# Designing a nanobody against an Hpt domain-containing protein

The target is an Hpt domain-containing protein from Gammaproteobacteria.

Target sequence: MTELSPRAQVLQAQLLRRYLDSIPEKLTQLADAWAVVQASAWSADSLARLKTPVHRLAGSAGSYGLEEVGLAARTLDASLKVSGPTPEQQDEIEQQLETLLCALAVAQKKT

Starting nanobody, numbered sequentially along the chain: EVQLVESGGGVVQPGGSLRLSCVASRIGVILVHVAWYRQTPGNQRDWLATISFSGRTKYADSVKGRFTVSRDNAKNTVYLQMNSLRPEDTALYYCRDEVTDYWGQGTLVTVSS

The predicted pose of the binder on its target:
Amino acid sequence: MTELSPRAQVLQAQLLRRYLDSIPEKLTQLADAWAVVQASAWSADSLARLKTPVHRLAGSAGSYGLEEVGLAARTLDASLKVSGPTPEQQDEIEQQLETLLCALAVAQKKT
Amino acid sequence: EVQLVESGGGVVQPGGSLRLSCVASRIGVILVHVAWYRQTPGNQRDWLATISFSGRTKYADSVKGRFTVSRDNAKNTVYLQMNSLRPEDTALYYCRDEVTDYWGQGTLVTVSS
């Protein structure tokens, strides 16, 4: 990709700003979904509900230059393909979620 | 500007208990890794306890067995339960998000006979 037109540059900046402004909502969505995972003792339904916002982040964050968010989201997204995770898999998912939340919090602070 | 807000401090007799709370000042700021510190005049802030987002905890030896850190993610709140309080626990108590480096203003705990 070489250089965008002036109109395309303005549109890209507007989309990036809107994405960055949505980080608080994304953090809240992840926190709420995780609370349900914990409350339901890792039910399949709760894991599927957590996977949805994680998958969206995995597909989008890199396009906005949020590479750490994108990597953390892709890693967690892959781990959330399992149903009925073992205790070791649960530990991995918890660590990966914390990594994703940290990456989002850092991105939020920069905005 | 984002700040953390501590509450629950007060005056208590030795052997008593208090529960401190830590919240963010702005909606949408999620507490991730939260640590509690305390400070007496003329001294550095001393680390007391840390809790991760998933609820894993660590404690300083000086408070282990007496203090418990916990969290309620639905309320985006972190707590410090302080039991068997001693006069040397008298201090200004702060919470800090270890990821974002947001701090609170502190809440005063006084343990006096």
């Amino acid at each position: 990709m070489t250089e965008l037109s002036p109109r395309a540059q303005v549109l890209q900046a507007q989309l990036l700003r809107r994405y960055l402004d949505s980080i608080p909502e994304k953090l809240t969505q992840l926190a709420d979904a995780w609370a349900v995972v914990q409350a339901s003792a890792w039910s399949a339904d709760s894991l599927a509900r957590l996977k949805t916002p994680v998958h969206r982040l995995a597909g989008s964050a890199g396009s906005y230059g949020l590479e750490e968010v994108g990597l953390a989201a892709r890693t967690l997204d892959a781990s959330l393909k399992v149903s009925g995770p073992t205790p070791e898999q649960q530990d991995e998912i918890e660590q990966q979620l914390e990594t994703l939340l940290c990456a989002l919090a850092v991105a939020q602070k920069k905005t | 500007e984002v700040q953390l807000v501590e509450s629950g401090g007060g005056v208590v007799q030795p052997g008593g208990s208090l529960r401190l709370s830590c919240v963010a000042s702005r909606i949408g700021v999620i507490l991730v890794h939260v640590a509690w510190y305390r400070q007496t005049p003329g001294n550095q802030r001393d680390w007391l306890a840390t809790i991760s987002f998933s609820g894993r905890t660590k404690y300083a030896d000086s408070v282990k067995g007496r203090f418990t850190v916990s969290r309620d993610n639905a309320k985006n709140t972190v707590y410090l339960q302080m039991n068997s309080l001693r006069p040397e626990d008298t201090a200004l108590y702060y919470c800090r998000d270890e990821v974002t480096d947001y701090w609170g203003q502190g809440t005063l705990v006084t343990v006096s006979s």

Every structure here, and every gain, loss or tie in binding, is a computational estimate rather than a measurement.

## 1. Candidate F53W+R56N

With the starting nanobody as the reference, F53W+R56N lowers predicted affinity for the target. Both mutations lie in CDR2. In the reference, F53 rests against the target's A31, W34, L97, E98 and L101, while R56 forms salt bridges with the target's D91 and E94. The candidate cannot be placed reliably, so its contacts are unknown. Tryptophan adds bulk and asparagine removes a charge, but their effects cannot be separated here.

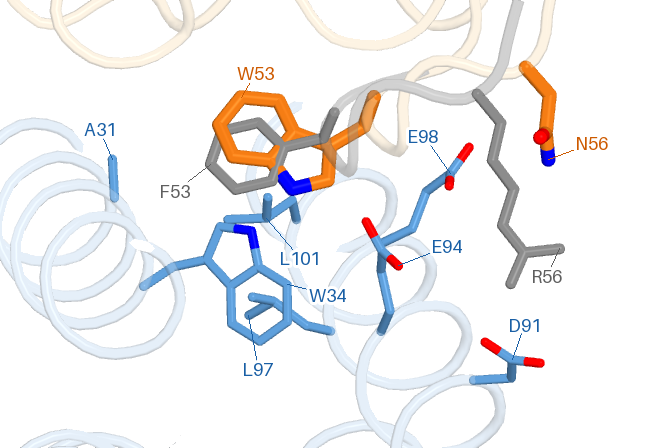
F53W+R56N, with old side chains in gray, new ones in orange, and target residues including W34, D91, E94 and E98 in blue. In every panel, a dashed line is a polar contact in that particular model; a bond that most other predictions lack is treated as absent in the text.

## 2. Candidate F53R

Change: F53R. Predicted effect on the binder's hold on the target: much looser. Again, no dependable model of the complex emerges. The phenyl ring of F53 occupies a largely nonpolar patch around the target's A31, W34, L97 and L101. Burying a charge there is probably costly, even with the target's acidic E98 nearby.

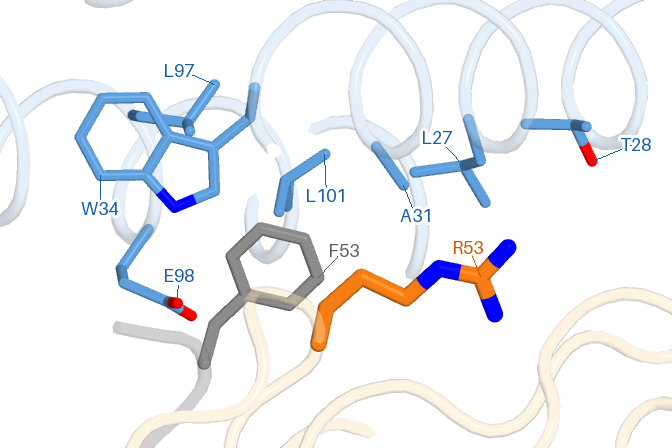
F53R, shown with target residues including A31, W34, L97, E98 and L101.

## 3. Candidate S54V

What S54V does to predicted binding is strengthen it. In CDR2, S54 lies against the target's W34 and E94 and hydrogen-bonds to E98 through both backbone and side chain. Valine gives up the hydroxyl's bond and keeps the other contacts. A nonpolar group beside the tryptophan ring appears to be worth more than that hydrogen bond. This candidate becomes the reference.

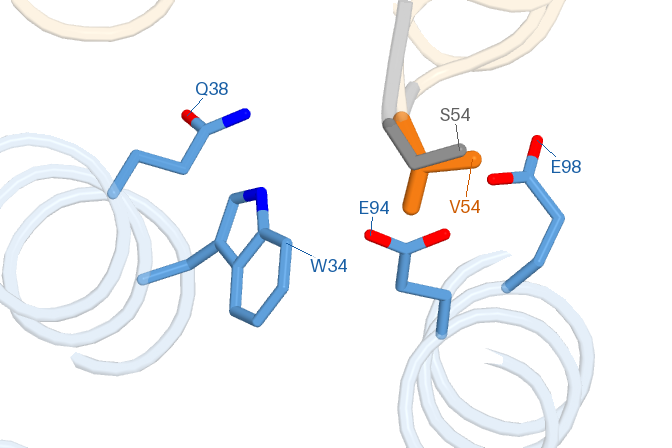
S54V, shown with the target's W34, Q38, E94 and E98.

## 4. Candidate F53M

After F53M, the predicted affinity is about the same. In the current reference, F53 contacts the target's A31, W34 and L101, and its backbone bonds to E98. Methionine keeps only L101 and adds L27.

Elsewhere, the binder's I30 gains contact with the target's P24, V32 reaches the target's A105, and the V54 backbone bonds to the target's W34. These gains may offset the losses, suggesting that a flexible hydrophobic chain can stand in for the ring. The reference keeps F53.

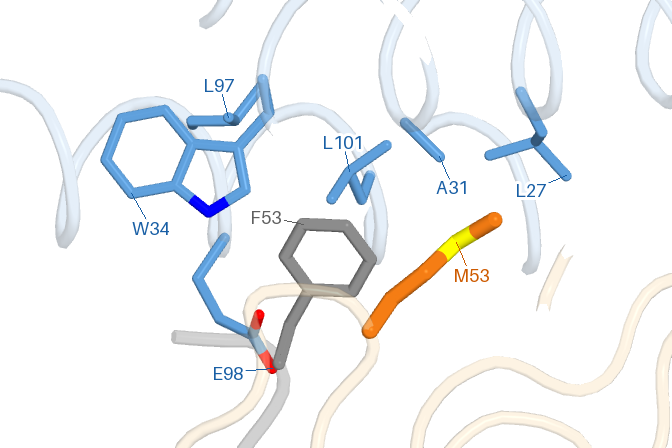
F53M, shown with target residues including L27, A31, W34 and L101.

## 5. Candidate V32Y

Against the reference, V32Y lowers predicted affinity. V32, in CDR1, only grazes the target's E98, L101, C102 and A105, whereas tyrosine settles against L27 and L101. The binder's S52 and V54 gain a hydrogen bond and a packing contact, respectively, with the target's E98, but T100 in CDR3 loses the target's A105. The large ring may shift how the binder sits, so added contacts need not mean a better fit. V32 stays.

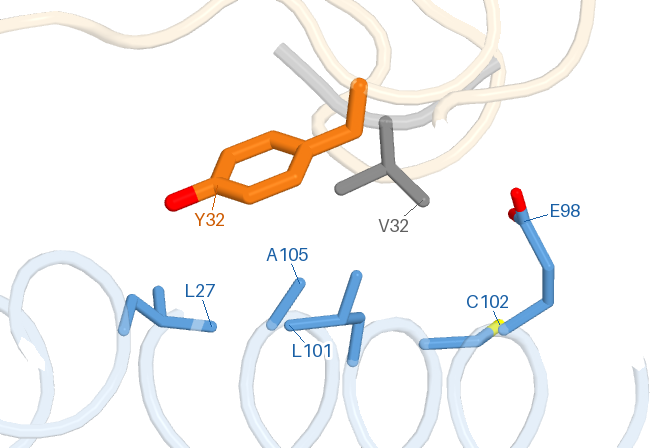
V32Y, shown with the target's L27, E98, L101, C102 and A105.

## 6. Candidate F53M+Y102F

Change: F53M+Y102F. Effect on the modelled hold: neither clearly tighter nor looser. M53 again trades the ring's contacts for the target's L27 and L101. In CDR3, F102 brushes the target's K109 as lightly as Y102 does. The binder's I30 gains contact with the target's P24 and a backbone bond to Q108, and V32 reaches the target's A105.

Since F53M alone is also neutral, the tyrosine hydroxyl seems to contribute little. Neither mutation is carried forward.

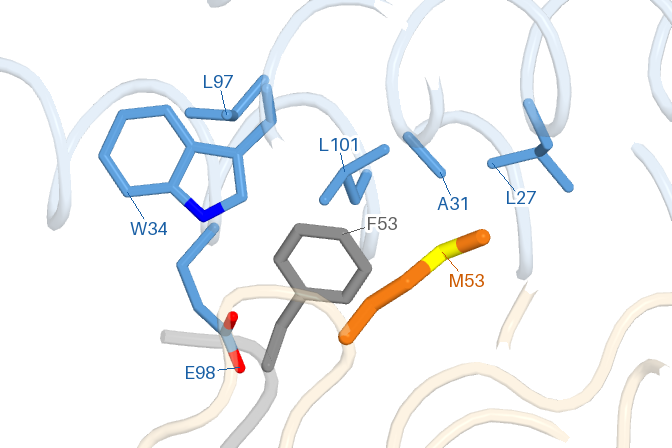
The F53M mutation of this candidate, shown with target residues including L27, A31, W34 and L101.

## 7. Candidate V54N

The expected effect of V54N on binding is to weaken it. Valine's packing against the target's W34 and E94 gives way to hydrogen bonds with W34, E98 and the backbone of E94. The binder's neighboring F53 also loses its contact with W34. Both serine and asparagine fare worse than valine, which suggests that nonpolar contact matters more here than polar bonds that must compete with water. V54 stays.

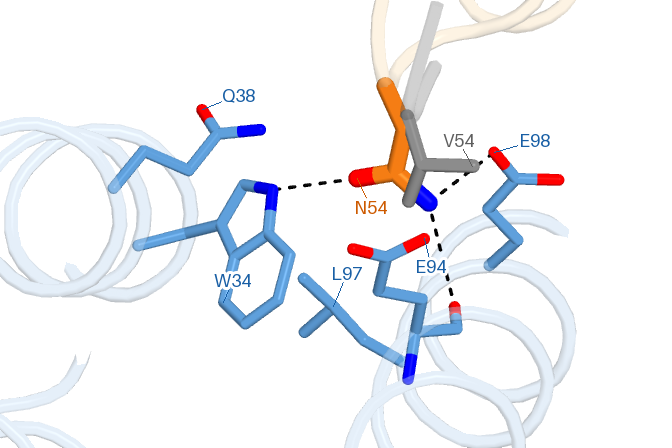
V54N, shown with target residues including W34, E94 and E98.

## 8. Candidate T100Q

After T100Q, the computed affinity is essentially unchanged. In CDR3, both threonine and glutamine lie against the target's A105 and make a backbone hydrogen bond to K109. That bond needs no particular side chain, and glutamine's extra length finds no new partner, which probably explains the tie. The reference keeps T100.

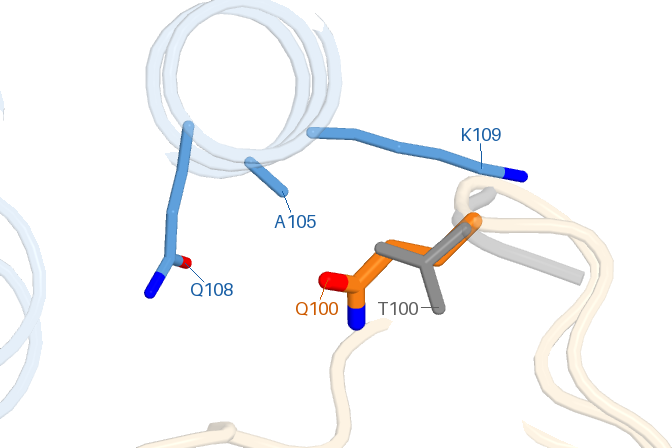
T100Q, shown with the target's A105, Q108 and K109.

## 9. Candidate V32I

Relative to the reference, V32I raises predicted affinity. Like valine, isoleucine makes only light contact with the target's L101, C102 and A105, and it no longer grazes E98. The binder's S52 gains a hydrogen bond to the target's E98, and V54 gains packing there.

Those same gains accompany V32Y, so they cannot be the whole explanation. One extra carbon may improve the fit without the disturbance of a ring. This candidate becomes the reference.

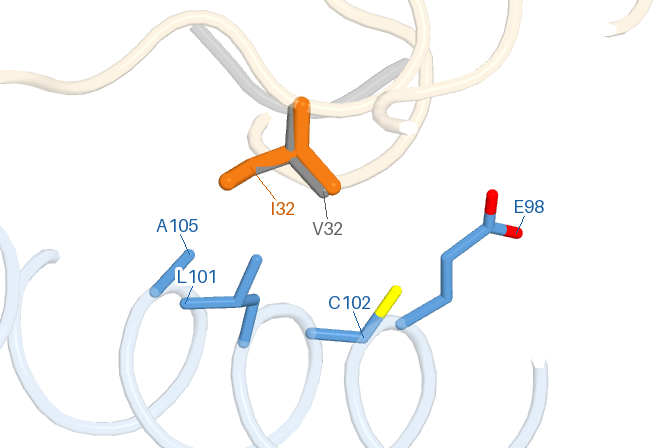
V32I, shown with the target's E98, L101, C102 and A105.

## 10. Candidate V29S

Change: V29S. Expected effect on the binder's hold: looser. V29, in CDR1, has only a glancing contact with the target's Q108, and serine has no persistent contact at all. So small a difference hardly explains the result, though valine may help to shape the loop. V29 stays.

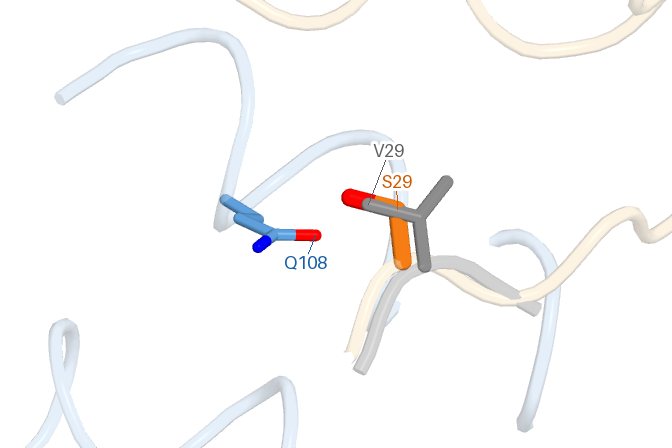
V29S, shown with the target's Q108.

## 11. Candidate R56K

What R56K does to predicted binding is leave it much as it is. Arginine forms salt bridges with the target's D91 and E94, while lysine only skims E94. Losing these bridges costs little, perhaps because water competes for them or because a positive charge near the acidic pair is enough. The reference keeps R56.

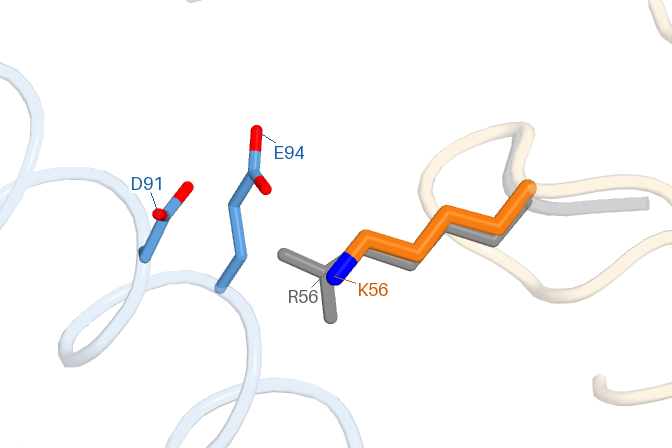
R56K, shown with the target's D91 and E94.

## 12. Candidate V29E

After V29E, the predicted affinity is lower. Glutamate loses valine's faint contact with the target's Q108 and finds no lasting partner, and the binder's Y102 loses its packing against the target's K109. With both a neutral polar residue and a charged one faring worse, valine's hydrophobic, branched side chain may be supporting CDR1 itself. V29 is retained.

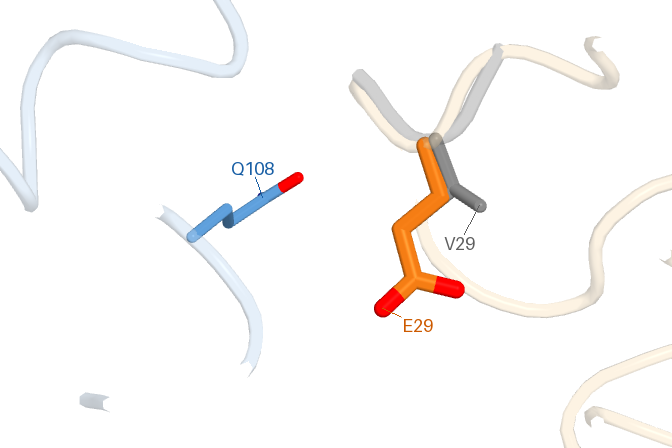
V29E, shown with the target's Q108.

## 13. Candidate I30L

With the reference as the baseline, I30L raises computed affinity. I30, in CDR1, lies against the target's L27 and A31. Leucine keeps L27 and exchanges A31 for L101, while the binder's I32 gains firmer contact with the target's C102. The two side chains are isomers, so the benefit probably comes from shape: branching farther from the backbone may let leucine reach both target leucines. This candidate becomes the reference.

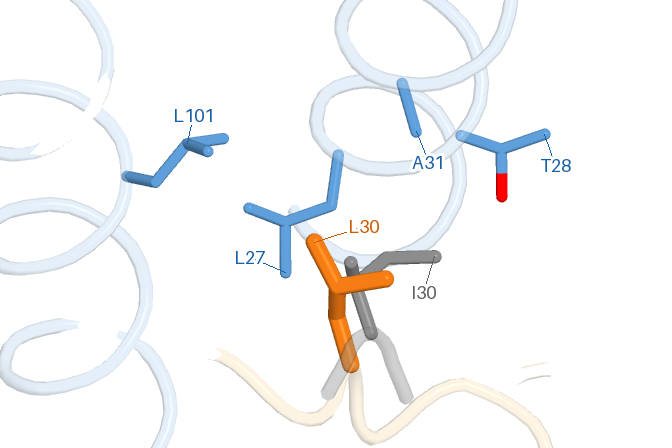
I30L, shown with the target's L27, T28, A31 and L101.

## 14. Candidate V99T+Y102R

Change: V99T+Y102R. Predicted effect on the binder's hold: tighter. Both CDR3 positions keep their partners, with T99 against the target's C102 and R102 against the target's K109. The gains appear elsewhere: the binder's H33 meets the target's E98, and T100 adds packing against the target's A105 and K109.

Threonine preserves valine's shape, and arginine's long chain can lie alongside a lysine despite their like charges. The pair may let CDR3 seat more closely, but neither mutation can be credited alone. Both enter the reference.

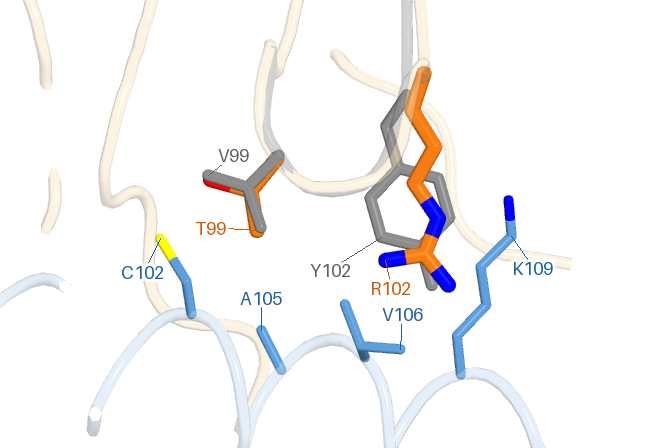
V99T+Y102R, shown with the target's C102, A105, V106 and K109.

## 15. Candidate L30Y

The modelled effect of L30Y on binding is to weaken it sharply. Tyrosine keeps leucine's contact with the target's L27 but swaps L101 for A31. Isoleucine has those same partners at far less cost, so the swap alone does not explain the drop. The rigid ring and its hydroxyl may fit poorly in this nonpolar site. L30 stays.

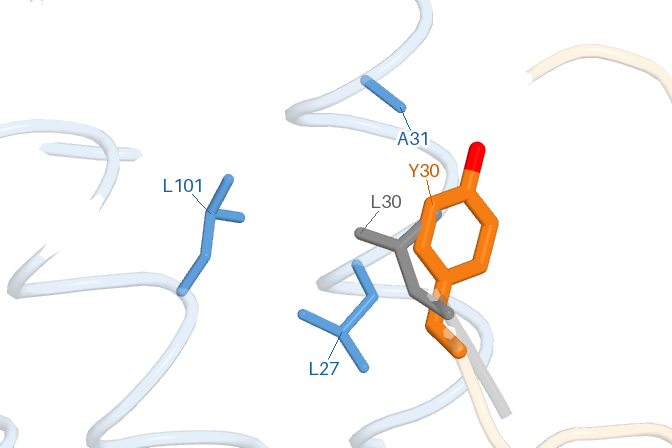
L30Y, shown with the target's L27, A31 and L101.

## 16. Candidate I32P

After I32P, the expected affinity is far lower. Proline keeps isoleucine's contacts with the target's L101 and C102 and even adds A105. However, the binder's H33 loses the target's E98, and F53 loses the target's L97 and its packing against E98. Proline restricts the backbone and lacks an amide hydrogen, so it may distort CDR1 and unsettle the neighboring CDR2. I32 stays.

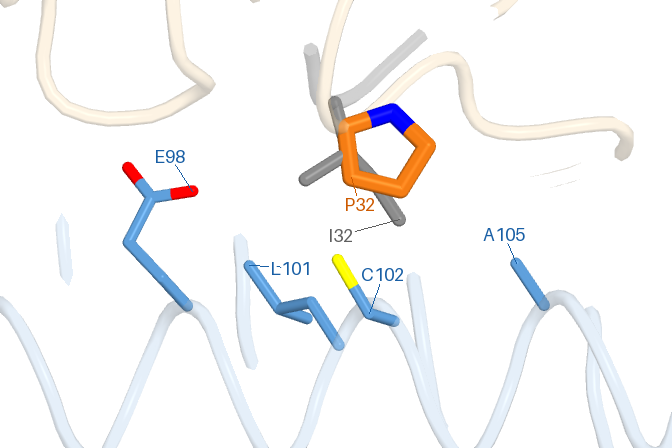
I32P, shown with the target's E98, L101, C102 and A105.

## 17. Candidate H33G

Compared with the reference, H33G lowers predicted affinity. H33, in CDR1, rests against the target's E98, which glycine scarcely reaches. The binder's F53 also loses the target's L97, and V54 loses its packing against E98. Removing the ring probably leaves a gap and a more flexible backbone, loosening the contacts around it. H33 stays.

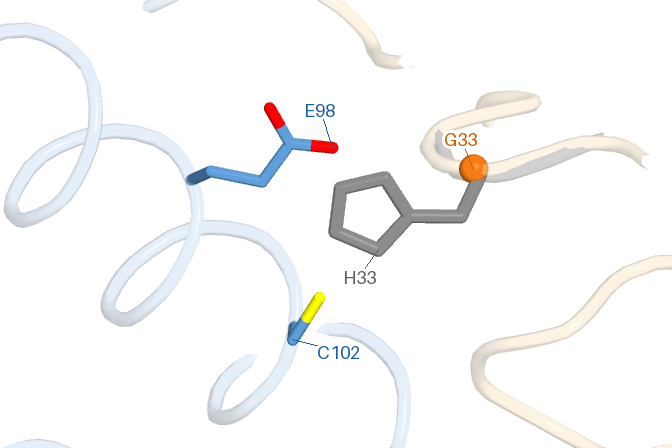
H33G, shown with the target's E98 and C102.

## 18. Candidate G28S

Change: G28S. Computed effect on the binder's hold: much looser. G28, in CDR1, makes a backbone hydrogen bond to the target's Q108. With serine, the binder's placement is too uncertain to assign contacts. The loop may need a backbone conformation that glycine adopts most easily, or there may be no room for a side chain. G28 stays.

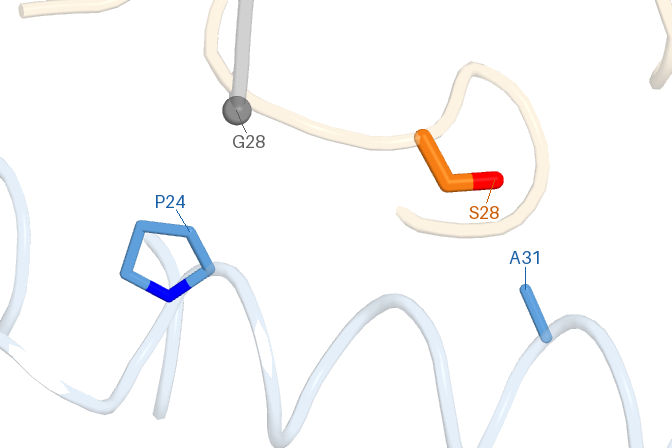
G28S, overlaid on the reference's pose and shown with the target's P24 and A31.

## What this target wants from a binder

The best design carries I30L+V32I+S54V+V99T+Y102R. It is predicted to bind far better than the starting nanobody, and its interface is modelled with confidence.

Final sequence: EVQLVESGGGVVQPGGSLRLSCVASRIGVLLIHVAWYRQTPGNQRDWLATISFVGRTKYADSVKGRFTVSRDNAKNTVYLQMNSLRPEDTALYYCRDETTDRWGQGTLVTVSS

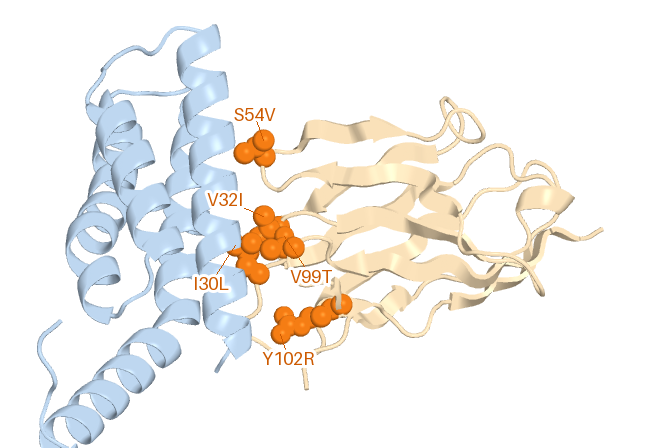
The whole final complex, with the target in pale blue, the binder in pale orange, and side chains that differ from the start as orange spheres.

The predictions favor well-fitted hydrophobic side chains against the target's helices. In CDR1, leucine at 30 meets the target's L27 and L101, and isoleucine at 32 meets L101 and C102. In CDR2, phenylalanine at 53 covers the target's A31, W34, L97 and L101, with methionine a comparable alternative, while valine at 54 lies against W34 and E94.

The target's E98 is the polar hub, receiving hydrogen bonds from the binder's S52 and the backbones of F53 and V54, with H33 alongside. The predictions also favor keeping the binder's G28 and V29, probably for the shape of CDR1.

Other positions look more tolerant. Arginine or lysine serves at 56, near the target's D91 and E94, and threonine or glutamine at 100, whose backbone bonds to the target's K109. The binder's T99 and R102, against the target's C102 and K109, are favored as a pair.

The predictions disfavor tyrosine at binder positions 30 and 32, proline at 32, arginine at 53, the polar residues tried at 29 and 54, serine at 28, and glycine at 33. Throughout, they tend to reward a fit that preserves neighboring contacts over extra bulk or extra hydrogen bonds.